# Fitting a minibinder to the helices and loops of an OmpA-like protein

A protein surface that mixes hydrocarbon side chains, polar groups and exposed backbone poses a chemical problem. A binder must cover the nonpolar parts while replacing the hydrogen bonds that buried polar groups would otherwise make with water. Here a 66-residue minibinder faced such a surface on an OmpA-like domain-containing protein from Oceanospirillales.

Target sequence: MLYRFVFVSLLLTGVSSPLCAGPSLLYAGGPENTRWDISGSVFGCRFEQAIPGYGKAVFYQQAGEPVLFRLEADRNMMAASNAQVSIAAAPWQPAARSEPLGNAKVTTGIPNLELDARRSNQFLHALLEGRWPTIAQETWYDQGRSVQVQVSAVQFKDYYPDYVACISQLLPLNYDQVGRSRVLFGTGEESLDKEDTDLLDQVVFYINHDPRIFAVYLDGHSDNIGRRYDNRQTSKQRVEAVERYLILKGIDPEMITTRFHGSRYPVADNSTPEGRAENRRVTIRLEMREDMPIPDDLLFKLPTAQLSEDSRTTVNR

Starting binder sequence: SRERSRRLAEAIERLFRQALIFGGGDPDELEQIRLPADFALENDPDFDPDEVEVIRRILEAVERLL

Co-folded model of the target and the binder:
């Protein structure tokens, strides 16, 4: 009986908080080394702050997608775990309570942390208020040393307009959204409805705004109902309807390659009405020159030279 | 500066116009308009009265959608 009490007491005292908790590390910028850098194009914006000794805090926004906050550690020293996400007061205002925002997954890759759009926007709002986004995580070494990473709000208001200018120039669509599209047809239908033309208008829009797109592949298909000859003719007429619409909207005919397959390549079960509806399609594939650099006129340019001229004008006596 | 204010007003209007044409009322997208609109009204006094009115109407419209 005494041995069990000693064993239980030793287990309670054996969970030694002092032995499991090393000293916390704080990574944050200060007044003399906090800056934001903006880079991007009509395809995406990257708004980053170097965090001395740690890496970078990044707000990343792809065209047609919401903003995502990321941490990019310079060295792969963080444990795979759940980090605690919060918004703290500035370091010189210790009396204010931190605002908890839950947890986020930490990985060993890059980025080692990425937030959802809602919390990413909450970080932007906090920075505008002079509050410091904070992420508490642990290393894989040194018995899981506690690490706090803070995004400095110092002078954030001076850089924020440059971020807004960049995201305002983003396209409303990206390649992943339109690079592989489908136009669906009813039984025996070969004409385009409004839903079809709305989709094709997005495809045309993207082709006209991304000079890296060099080819458009159209493949016509049918379900398996009816004769093989009739199915091939239906698939051909569907492709030709789509091709004619793209040319009408200004796509260069030499960019377009058409094929038609009848019922040869189903993507769904032809034994069901739902599967047949999926098979009655034209597929649209955009090819991109991935080795082509983004043209200079699509790059985001800082307006700093114009701001300097405005400042010079206002200083004149 | 006046030019920085003009650019910010133009950027906010561009974001809103694009959301009207292509957007579906996603709250996270609308927040990307609300934040700069709030910032402009609170922190940059160099707007023309017409710009202030446009930004204020954008903010009201976005807040109704949120």
């Amino acid at each position: 009986m005494l041995y069990r009490f000693v064993f239980v007491s030793l287990l309670l005292t054996g969970v030694s908080s002092p032995l499991c908790a090393g000293p916390s590390l704080l990574y944050a910028g200060g007044p003399e080394n906090t800056r934001w850098d903006i880079s991007g194009s009509v395809f995406g914006c990257r708004f980053e702050q170097a965090i001395p000794g740690y890496g970078k805090a990044v707000f990343y926004q792809q065209a047609g997608e919401p903003v995502l906050f990321r941490l990019e550690a310079d060295r792969n020293m963080m444990a795979a775990s759940n980090a605690q996400v919060s918004i703290a007061a500035a370091p010189w205002q210790p009396a204010a309570r931190s605002e908890p925002l839950g947890n986020a997954k930490v990985t060993t890759g890059i980025p080692n942390l990425e937030l959802d759009a809602r919390r990413s926007n909450q970080f932007l709002h906090a920075l505008l208020e002079g509050r410091w986004p904070t992420i508490a995580q642990e290393t894989w070494y040194d018995q899981g040393r506690s690490v706090q990473v803070q995004v400095s709000a110092v002078q954030f208001k001076d850089y924020y307009p440059d971020y807004v200018a960049c995201i305002s120039q983003l396209l409303p669509l990206n390649y992943d959204q339109v690079g592989r599209s489908r136009v669906l047809f009813g039984t025996g239908e070969e004409s385009l409805d409004k839903e079809d033309t709305d989709l094709l208008d997005q495809v045309v829009f993207y082709i006209n705004h991304d000079p890296r797109i060099f080819a458009v592949y159209l493949d016509g298909h049918s379900d398996n109902i009816g004769r093989r000859y009739d199915n091939r003719q239906t698939s051909k007429q569907r492709v030709e309807a789509v091709e004619r619409y793209l040319i009408l909207k200004g796509i260069d005919p030499e960019m377009i390659t058409t094929r038609f397959h009848g019922s040869r390549y189903p993507v769904a079960d032809n034994s069901t009405p739902e599967g047949r509806a999926e098979n009655r399609r034209v597929t649209i594939r955009l090819e991109m020159r991935e080795d082509m650099p983004i043209p200079d006129d699509l790059l985001f340019k800082l307006p700093t030279a114009q701001l300097s001229e405005d400042s010079r004008t206002t200083v004149n006596r | 500066s006046r030019e920085r204010s003009r650019r910010l007003a133009e950027a906010i209007e561009r974001l809103f116009r694009q959301a009207l044409i292509f957007g579906g009322g996603d709250p996270d997208e609308l927040e990307q308009i609300r934040l700069p609109a709030d910032f402009a009204l609170e922190n940059d006094p160099d707007f023309d009265p017409d710009e202030v009115e446009v930004i204020r109407r954008i903010l009201e419209a976005v807040e109704r959608l949120l």

All structures, and the effect of every sequence change, were inferred by computation rather than measured. Each design carried a few swaps in the template, meaning the best binder up to that point.

At the start, the binder's first helix lay along target Val164, Ile167 and Ser168 and reached the loop containing Leu170 and Pro172. Its second helix spanned a broader area, from target Gln61 and Val67 past Asn121 to Lys157 and Tyr160.

## The first helix and the target's helix end

Design 1 changed leucine 15 to isoleucine, glutamine 18 to asparagine and glycine 23 to alanine. Leu15 had rested against target Ile167 and Ser168, Gln18 had hydrogen-bonded to the backbone of target Leu170, and Gly23 had no regular partner. With these swaps, the complex was predicted to form far less readily. No reliable binding geometry emerged, so contacts could not explain the loss, although the shorter asparagine may have fallen short of the backbone.

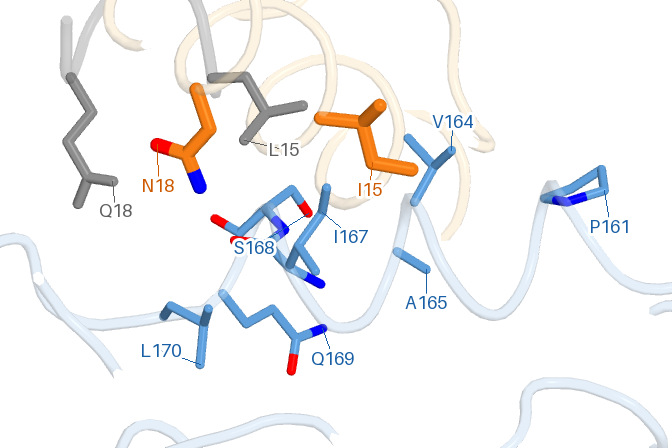
Glutamine 18 to asparagine and leucine 15 to isoleucine, overlaid on the template's pose near target Ile167, Ser168 and Leu170, with old side chains gray, new ones orange and target residues blue. Each close-up shows one of several predicted models, with close polar atoms joined by dashes; the text goes by what most predictions agree on, which may be fewer bonds.

Design 2 changed arginine 7 to glutamine and glutamine 18 to lysine. Arg7 had touched target Pro303, and Gln18 had bonded to the backbone of target Leu170. Owing to this pair, the modelled complex strengthened, and the design became the template. Gln7 kept the proline contact, while Lys18 bonded to the backbones of target Ile167, Ser168 and Leu170 and lay against Pro172. Carbonyl oxygens at the end of a helix lack their usual partners, so a lysine ammonium group probably suited this spot, though neither swap was tested alone.

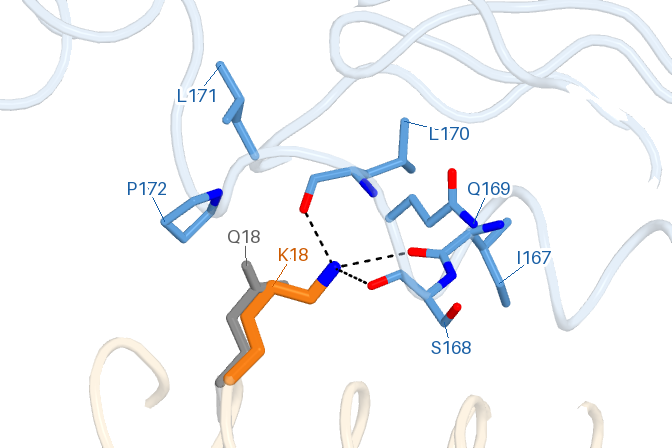
Glutamine 18 to lysine, beside target Ile167, Ser168, Leu170 and Pro172.

## The aromatic contacts

Design 3 changed lysine 18 to tryptophan and phenylalanine 39 to leucine. Lys18 had capped the target's helix end, and Phe39 had nestled among target Leu128, Lys157, Tyr160 and Pro161. The prediction for binding was a large loss. Trp18 touched target Pro172 and Phe205 but made no backbone bonds, and Leu39 retained only target Lys157 and Tyr160. Either the missing cap or the reduced packing could have been responsible.

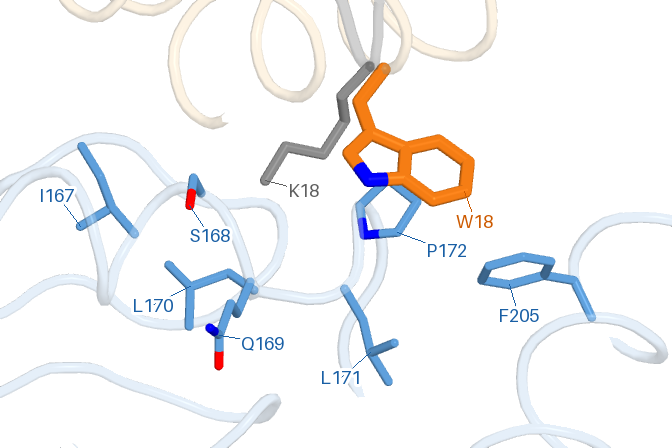
Lysine 18 to tryptophan, with target Leu170, Pro172 and Phe205.

Design 4 changed phenylalanine 22 to methionine and phenylalanine 39 to tryptophan. Phe22 had covered target Pro172 and Phe205, and Phe39 the patch around target Tyr160. On computed evidence, the pair seemed about neutral for binding, and the template stayed. Met22 kept only target Pro172, Trp39 preserved its predecessor's contacts, and binder Lys18 lost its bond to target Ser168. The patch apparently had room for a larger ring.

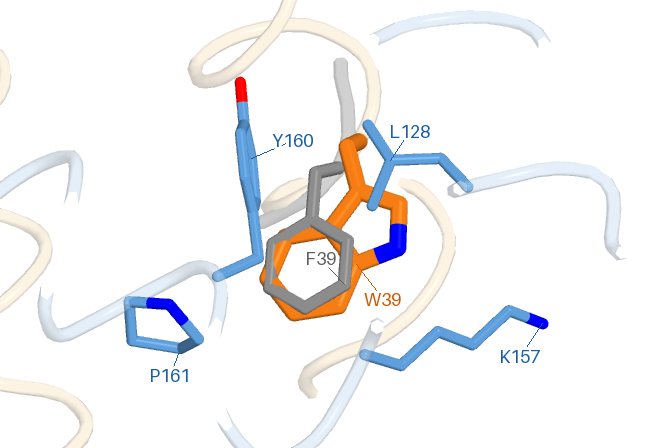
Phenylalanine 39 to tryptophan, among target Leu128, Lys157, Tyr160 and Pro161.

## The second helix and the connecting loop

Design 5 changed arginine 4 to alanine, glutamine 32 to phenylalanine and asparagine 43 to phenylalanine. Arg4 had grazed target Asp158 and Pro161. Gln32 had hydrogen-bonded to target Gln61 and Tyr163 while touching Val67, and Asn43 had bonded to target Lys157. Together the swaps greatly weakened predicted binding. Ala4 made no lasting contact, Phe32 and Phe43 merely leaned on target Asn121 and Lys157 respectively, and the backbone of binder Asp28 lost its bond to target Asn121. Nonpolar bulk seemingly failed to repay the lost hydrogen bonds.

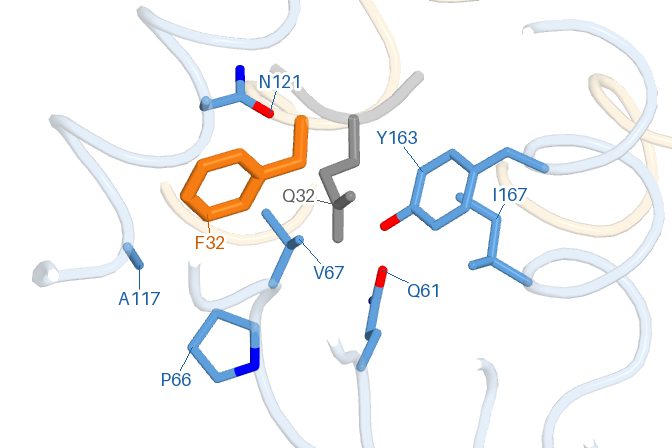
Glutamine 32 to phenylalanine, near target Gln61, Val67, Asn121 and Tyr163.

Design 6 changed glycine 23 to histidine, glutamate 29 to isoleucine and leucine 35 to isoleucine. Only Leu35 had consistently engaged the target, at Leu124, His125 and Leu128. Compared with the template, this binder showed a gain in predicted affinity, and all three swaps were carried forward. His23 lay against target Pro172 and bonded to its backbone, Ile29 met target Glu65 and Pro66, and Ile35 shifted to target Asn121. Binder Asp28 also reached target Pro66, and binder Gln32 bonded to the backbone of target Val67. The benefit plausibly came from engaging both target loops more fully, but could not be assigned to one swap.

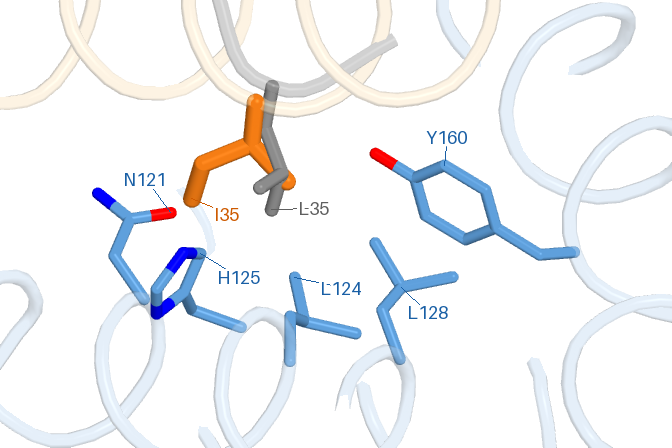
Leucine 35 to isoleucine, with target Asn121, Leu124, His125 and Leu128.

## Packing along both helices

Design 7 changed leucine 15 to isoleucine, phenylalanine 22 to tyrosine and aspartate 26 to asparagine. Leu15 had touched target Ile167 and Ser168, Phe22 had covered target Pro172 and Leu173, and Asp26 had no regular partner. With these swaps, the complex was expected to form less readily. Those contacts persisted, and binder Leu8 even added target Pro161, leaving the decline unexplained.

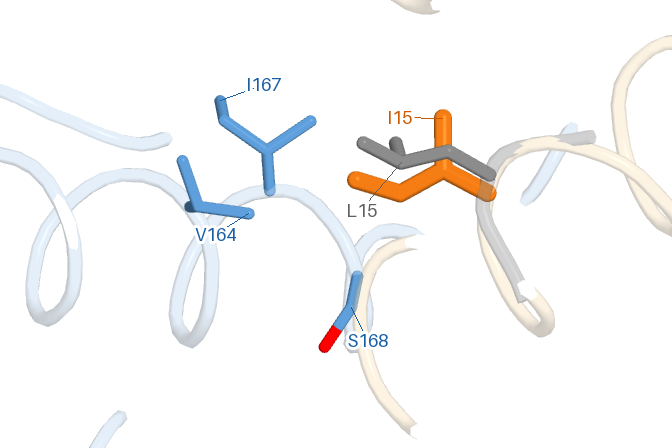
Leucine 15 to isoleucine, facing target Val164, Ile167 and Ser168.

Design 8 changed leucine 15 to isoleucine, at the contact with target Ile167 and Ser168, and aspartate 26 to asparagine, at a free loop position. As a result, the modelled complex weakened. Ile15 kept the same neighbors and binder His23 gained target Gly64, but binder Gln32 lost its bond to target Val67. The tyrosine of design 7 was therefore not needed for a decline.

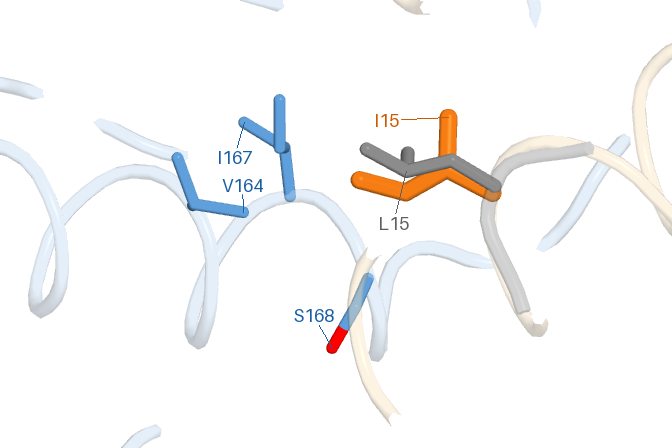
Leucine 15 to isoleucine, alongside target Val164, Ile167 and Ser168.

Design 9 changed leucine 15 to methionine, isoleucine 29 to asparagine and glutamate 31 to aspartate. Leu15 had met target Ile167 and Ser168, Ile29 target Glu65 and Pro66, and Glu31 target Asn121. The computed verdict on binding was a large loss. The binder could not be placed with confidence, so the cause remained uncertain. Disturbing several separate packing sites at once may have been too much.

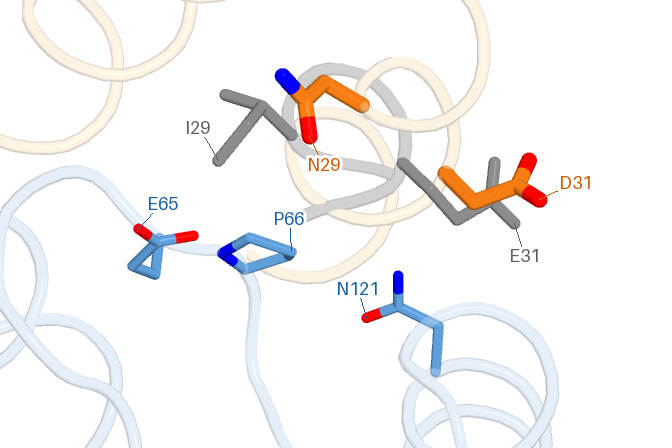
Isoleucine 29 to asparagine and glutamate 31 to aspartate, overlaid on the template's pose near target Glu65, Pro66 and Asn121.

Design 10 changed isoleucine 21 to alanine and proline 36 to isoleucine. Ile21 had made no lasting contact, whereas Pro36 had sat against target Tyr160 and Val164. In the prediction, the pair seemed to make little difference to binding, and it was not adopted. Ala21 stayed free and Ile36 kept the proline's partners. Binder Gln32 traded target Val67 for Ile167, and binder Ala11 lost target Val164. Position 36 apparently accepted another nonpolar residue, with some adjustment nearby.

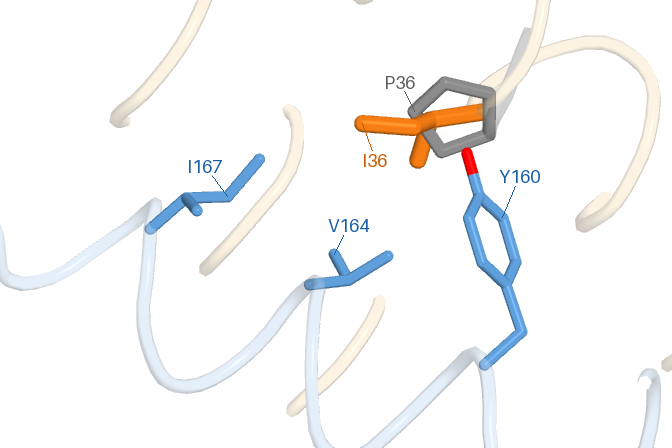
Proline 36 to isoleucine, near target Tyr160, Val164 and Ile167.

Design 11 changed leucine 15 to isoleucine and phenylalanine 22 to tyrosine. Leu15 had adjoined target Ile167 and Ser168, and Phe22 target Pro172 and Leu173. The pair weakened predicted binding, although both new residues kept those partners. Suspicion fell on Ile15, shared with designs 7 and 8. Isoleucine branches closer to the backbone than leucine, which alters its fit and makes it less favorable in a helix.

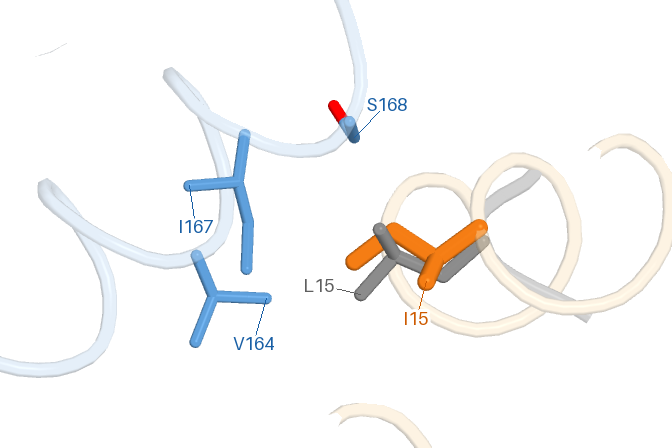
Leucine 15 to isoleucine, opposite target Val164, Ile167 and Ser168.

Design 12 changed leucine 8 to phenylalanine, histidine 23 to arginine and proline 36 to arginine. Leu8 had touched target Val164, His23 had bonded to the backbone of target Pro172, and Pro36 had met target Tyr160 and Val164. With these swaps, the complex was predicted to form far less readily. There was no dependable structure to inspect. One possible cause was the long, charged Arg36 in a spot where proline and isoleucine had both fitted.

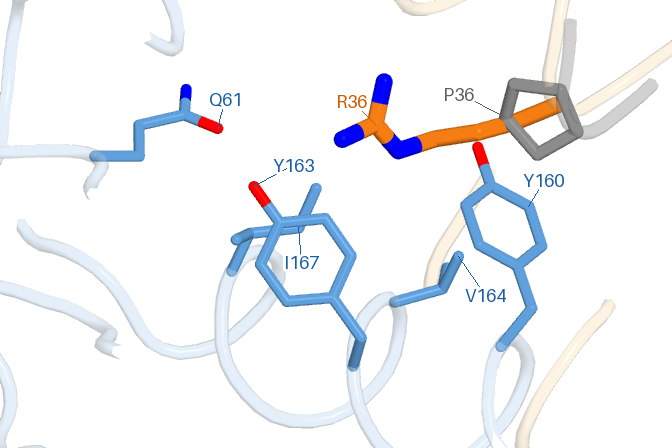
Proline 36 to arginine, overlaid on the template's pose near target Tyr160, Tyr163 and Val164.

Design 13 changed alanine 11 to asparagine, glutamine 32 to leucine and isoleucine 35 to valine. Ala11 had touched target Val164, Gln32 had bonded to target Gln61, Tyr163 and the Val67 backbone, and Ile35 had met target Asn121. Owing to these swaps, the modelled complex weakened sharply. Asn11 moved to target Ala165 and Ser168, bonding to the serine, while Val35 only brushed target Leu128 and Tyr160. Leu32 lay against target Pro66 and Val67 without hydrogen bonds. As in design 5, removing the glutamine's amide was a likely contributor.

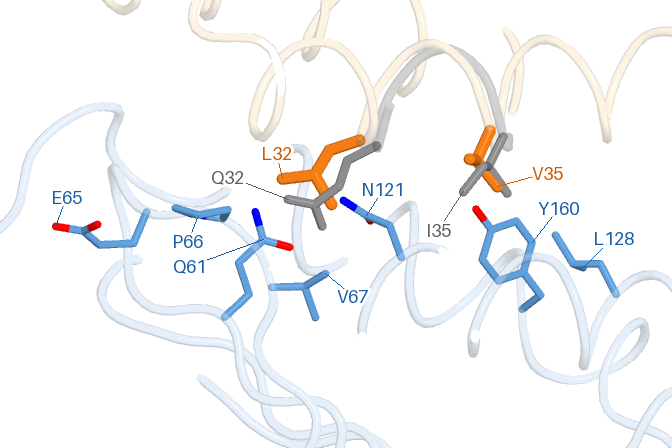
Glutamine 32 to leucine and isoleucine 35 to valine, with target Gln61, Val67, Asn121 and Leu128.

## Around target Ser168 and Pro172

Design 14 changed lysine 18 to isoleucine, phenylalanine 22 to proline and phenylalanine 39 to tyrosine. Lys18 had capped the target helix, Phe22 had covered target Pro172 and Leu173, and Phe39 had met target Leu128, Lys157 and Tyr160. The forecast for binding was a large loss. Tyr39 kept its partners, but Ile18 only touched target Ser168 and Pro172, and Pro22 lost target Leu173. Binder His23 stopped packing against target Pro172, although binder Arg14 gained a bond to the backbone of target Ser168. The missing cap probably mattered, and proline may also have distorted the binder's helix.

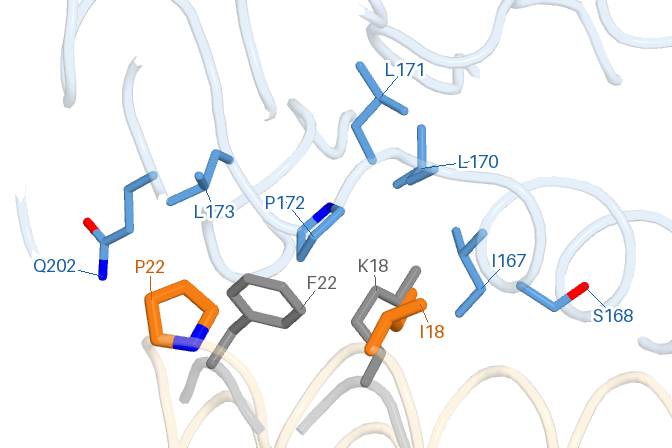
Lysine 18 to isoleucine and phenylalanine 22 to proline, near target Ser168, Pro172 and Leu173.

Design 15 changed leucine 15 to isoleucine and isoleucine 55 to leucine. Leu15 had rested on target Ile167 and Ser168, while Ile55, in the third helix, had no regular target partner. The pair seemed to hurt modelled binding, with no change in contacts to explain it. A recurring decline with different companion swaps supported the inference that Ile15 was unfavorable.

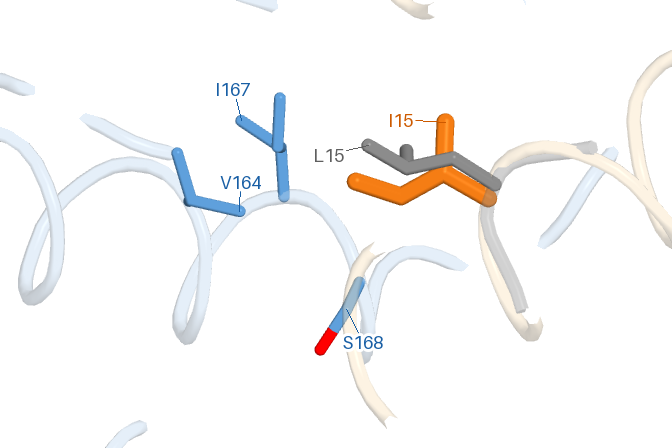
Leucine 15 to isoleucine, next to target Val164, Ile167 and Ser168.

Design 16 changed glutamine 7 to arginine, lysine 18 to asparagine and alanine 19 to valine. Gln7 had touched target Pro303, Lys18 had capped the target helix, and Ala19 had made no lasting contact. Relative to the template, this binder showed a loss of predicted affinity. Arg7 kept target Pro303, Val19 found no partner, and binder His23 added target Gly64. Asn18 only skimmed target Ser168, Leu170 and Pro172, and was probably too short to replace lysine's backbone bonds.

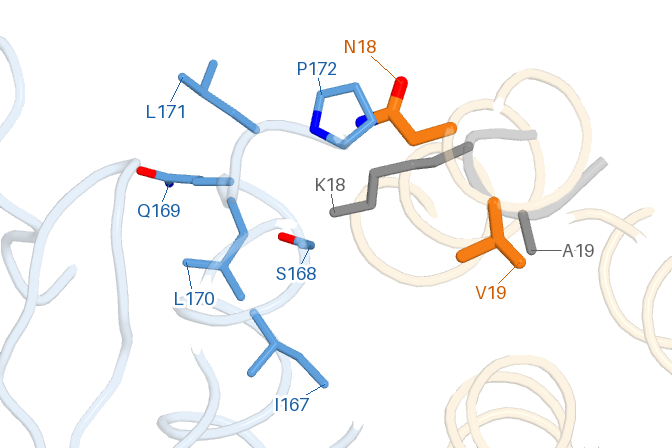
Lysine 18 to asparagine and alanine 19 to valine, beside target Ser168, Leu170 and Pro172.

Design 17 changed alanine 11 to glutamate, phenylalanine 22 to arginine and aspartate 28 to asparagine. Ala11 had touched target Val164, and Phe22 target Pro172 and Leu173. Asp28 had met target Pro66 and Ala117, bonding through its own backbone to Asn121. The swaps greatly weakened predicted binding. Glu11 added target Ala165 and Ser168, Arg22 bonded to target Gln177 and Gln202, and Asn28 added a bond to the backbone of target Arg118. However, neither Arg22 nor binder His23 packed against target Pro172. The new polar contacts may not have repaid uncovering that proline or placing a charge against target Val164.

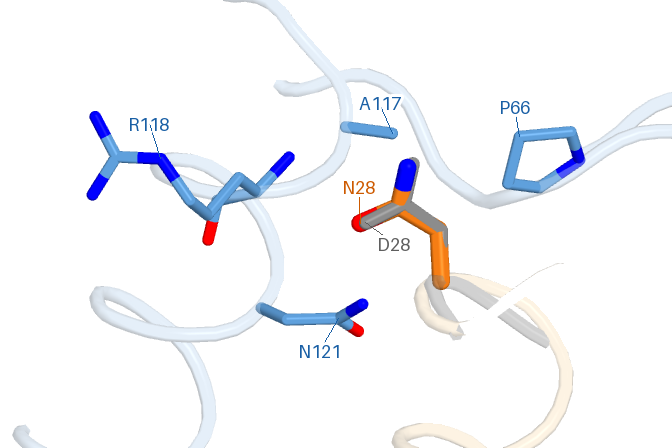
Aspartate 28 to asparagine, with target Pro66, Ala117, Arg118 and Asn121.

## The whole interface

Design 6 was the best overall, with a confidently modelled interface and far better predicted binding than the start. It carried arginine 7 to glutamine, glutamine 18 to lysine, glycine 23 to histidine, glutamate 29 to isoleucine and leucine 35 to isoleucine.

Final binder sequence: SRERSRQLAEAIERLFRKALIFHGGDPDILEQIRIPADFALENDPDFDPDEVEVIRRILEAVERLL

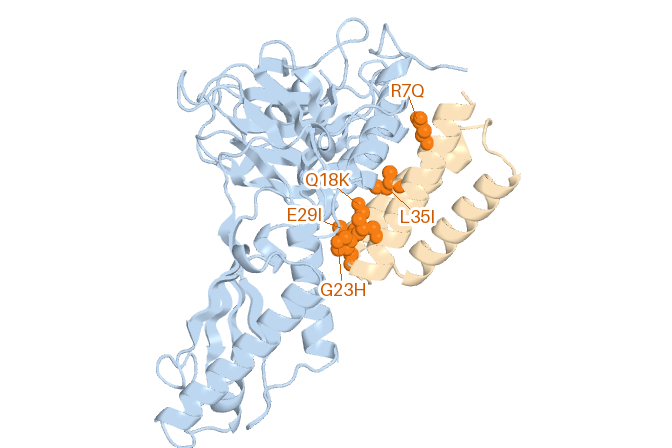
The final complex, with the target pale blue, the binder pale orange and side chains that differ from the start as orange spheres.

Because swaps always came in groups, preferences at single positions remained inferences. On the binder's first helix and loop, the predictions favored leucine at 15 against target Ile167, a long, positive lysine at 18 for the exposed backbone, and phenylalanine at 22 with histidine at 23 over target Pro172. On the second helix, they favored isoleucines at 29 and 35, a hydrogen-bonding glutamine at 32, a nonpolar residue at 36 and an aromatic ring at 39 near target Tyr160.

They disfavored designs that put isoleucine at 15, replaced lysine 18, made position 32 nonpolar, placed proline at 22, or brought charge to positions 11, 22 or 36. Overall, the predictions favored a binder that kept the target's nonpolar patches covered while reaching its loop backbones with hydrogen bonds.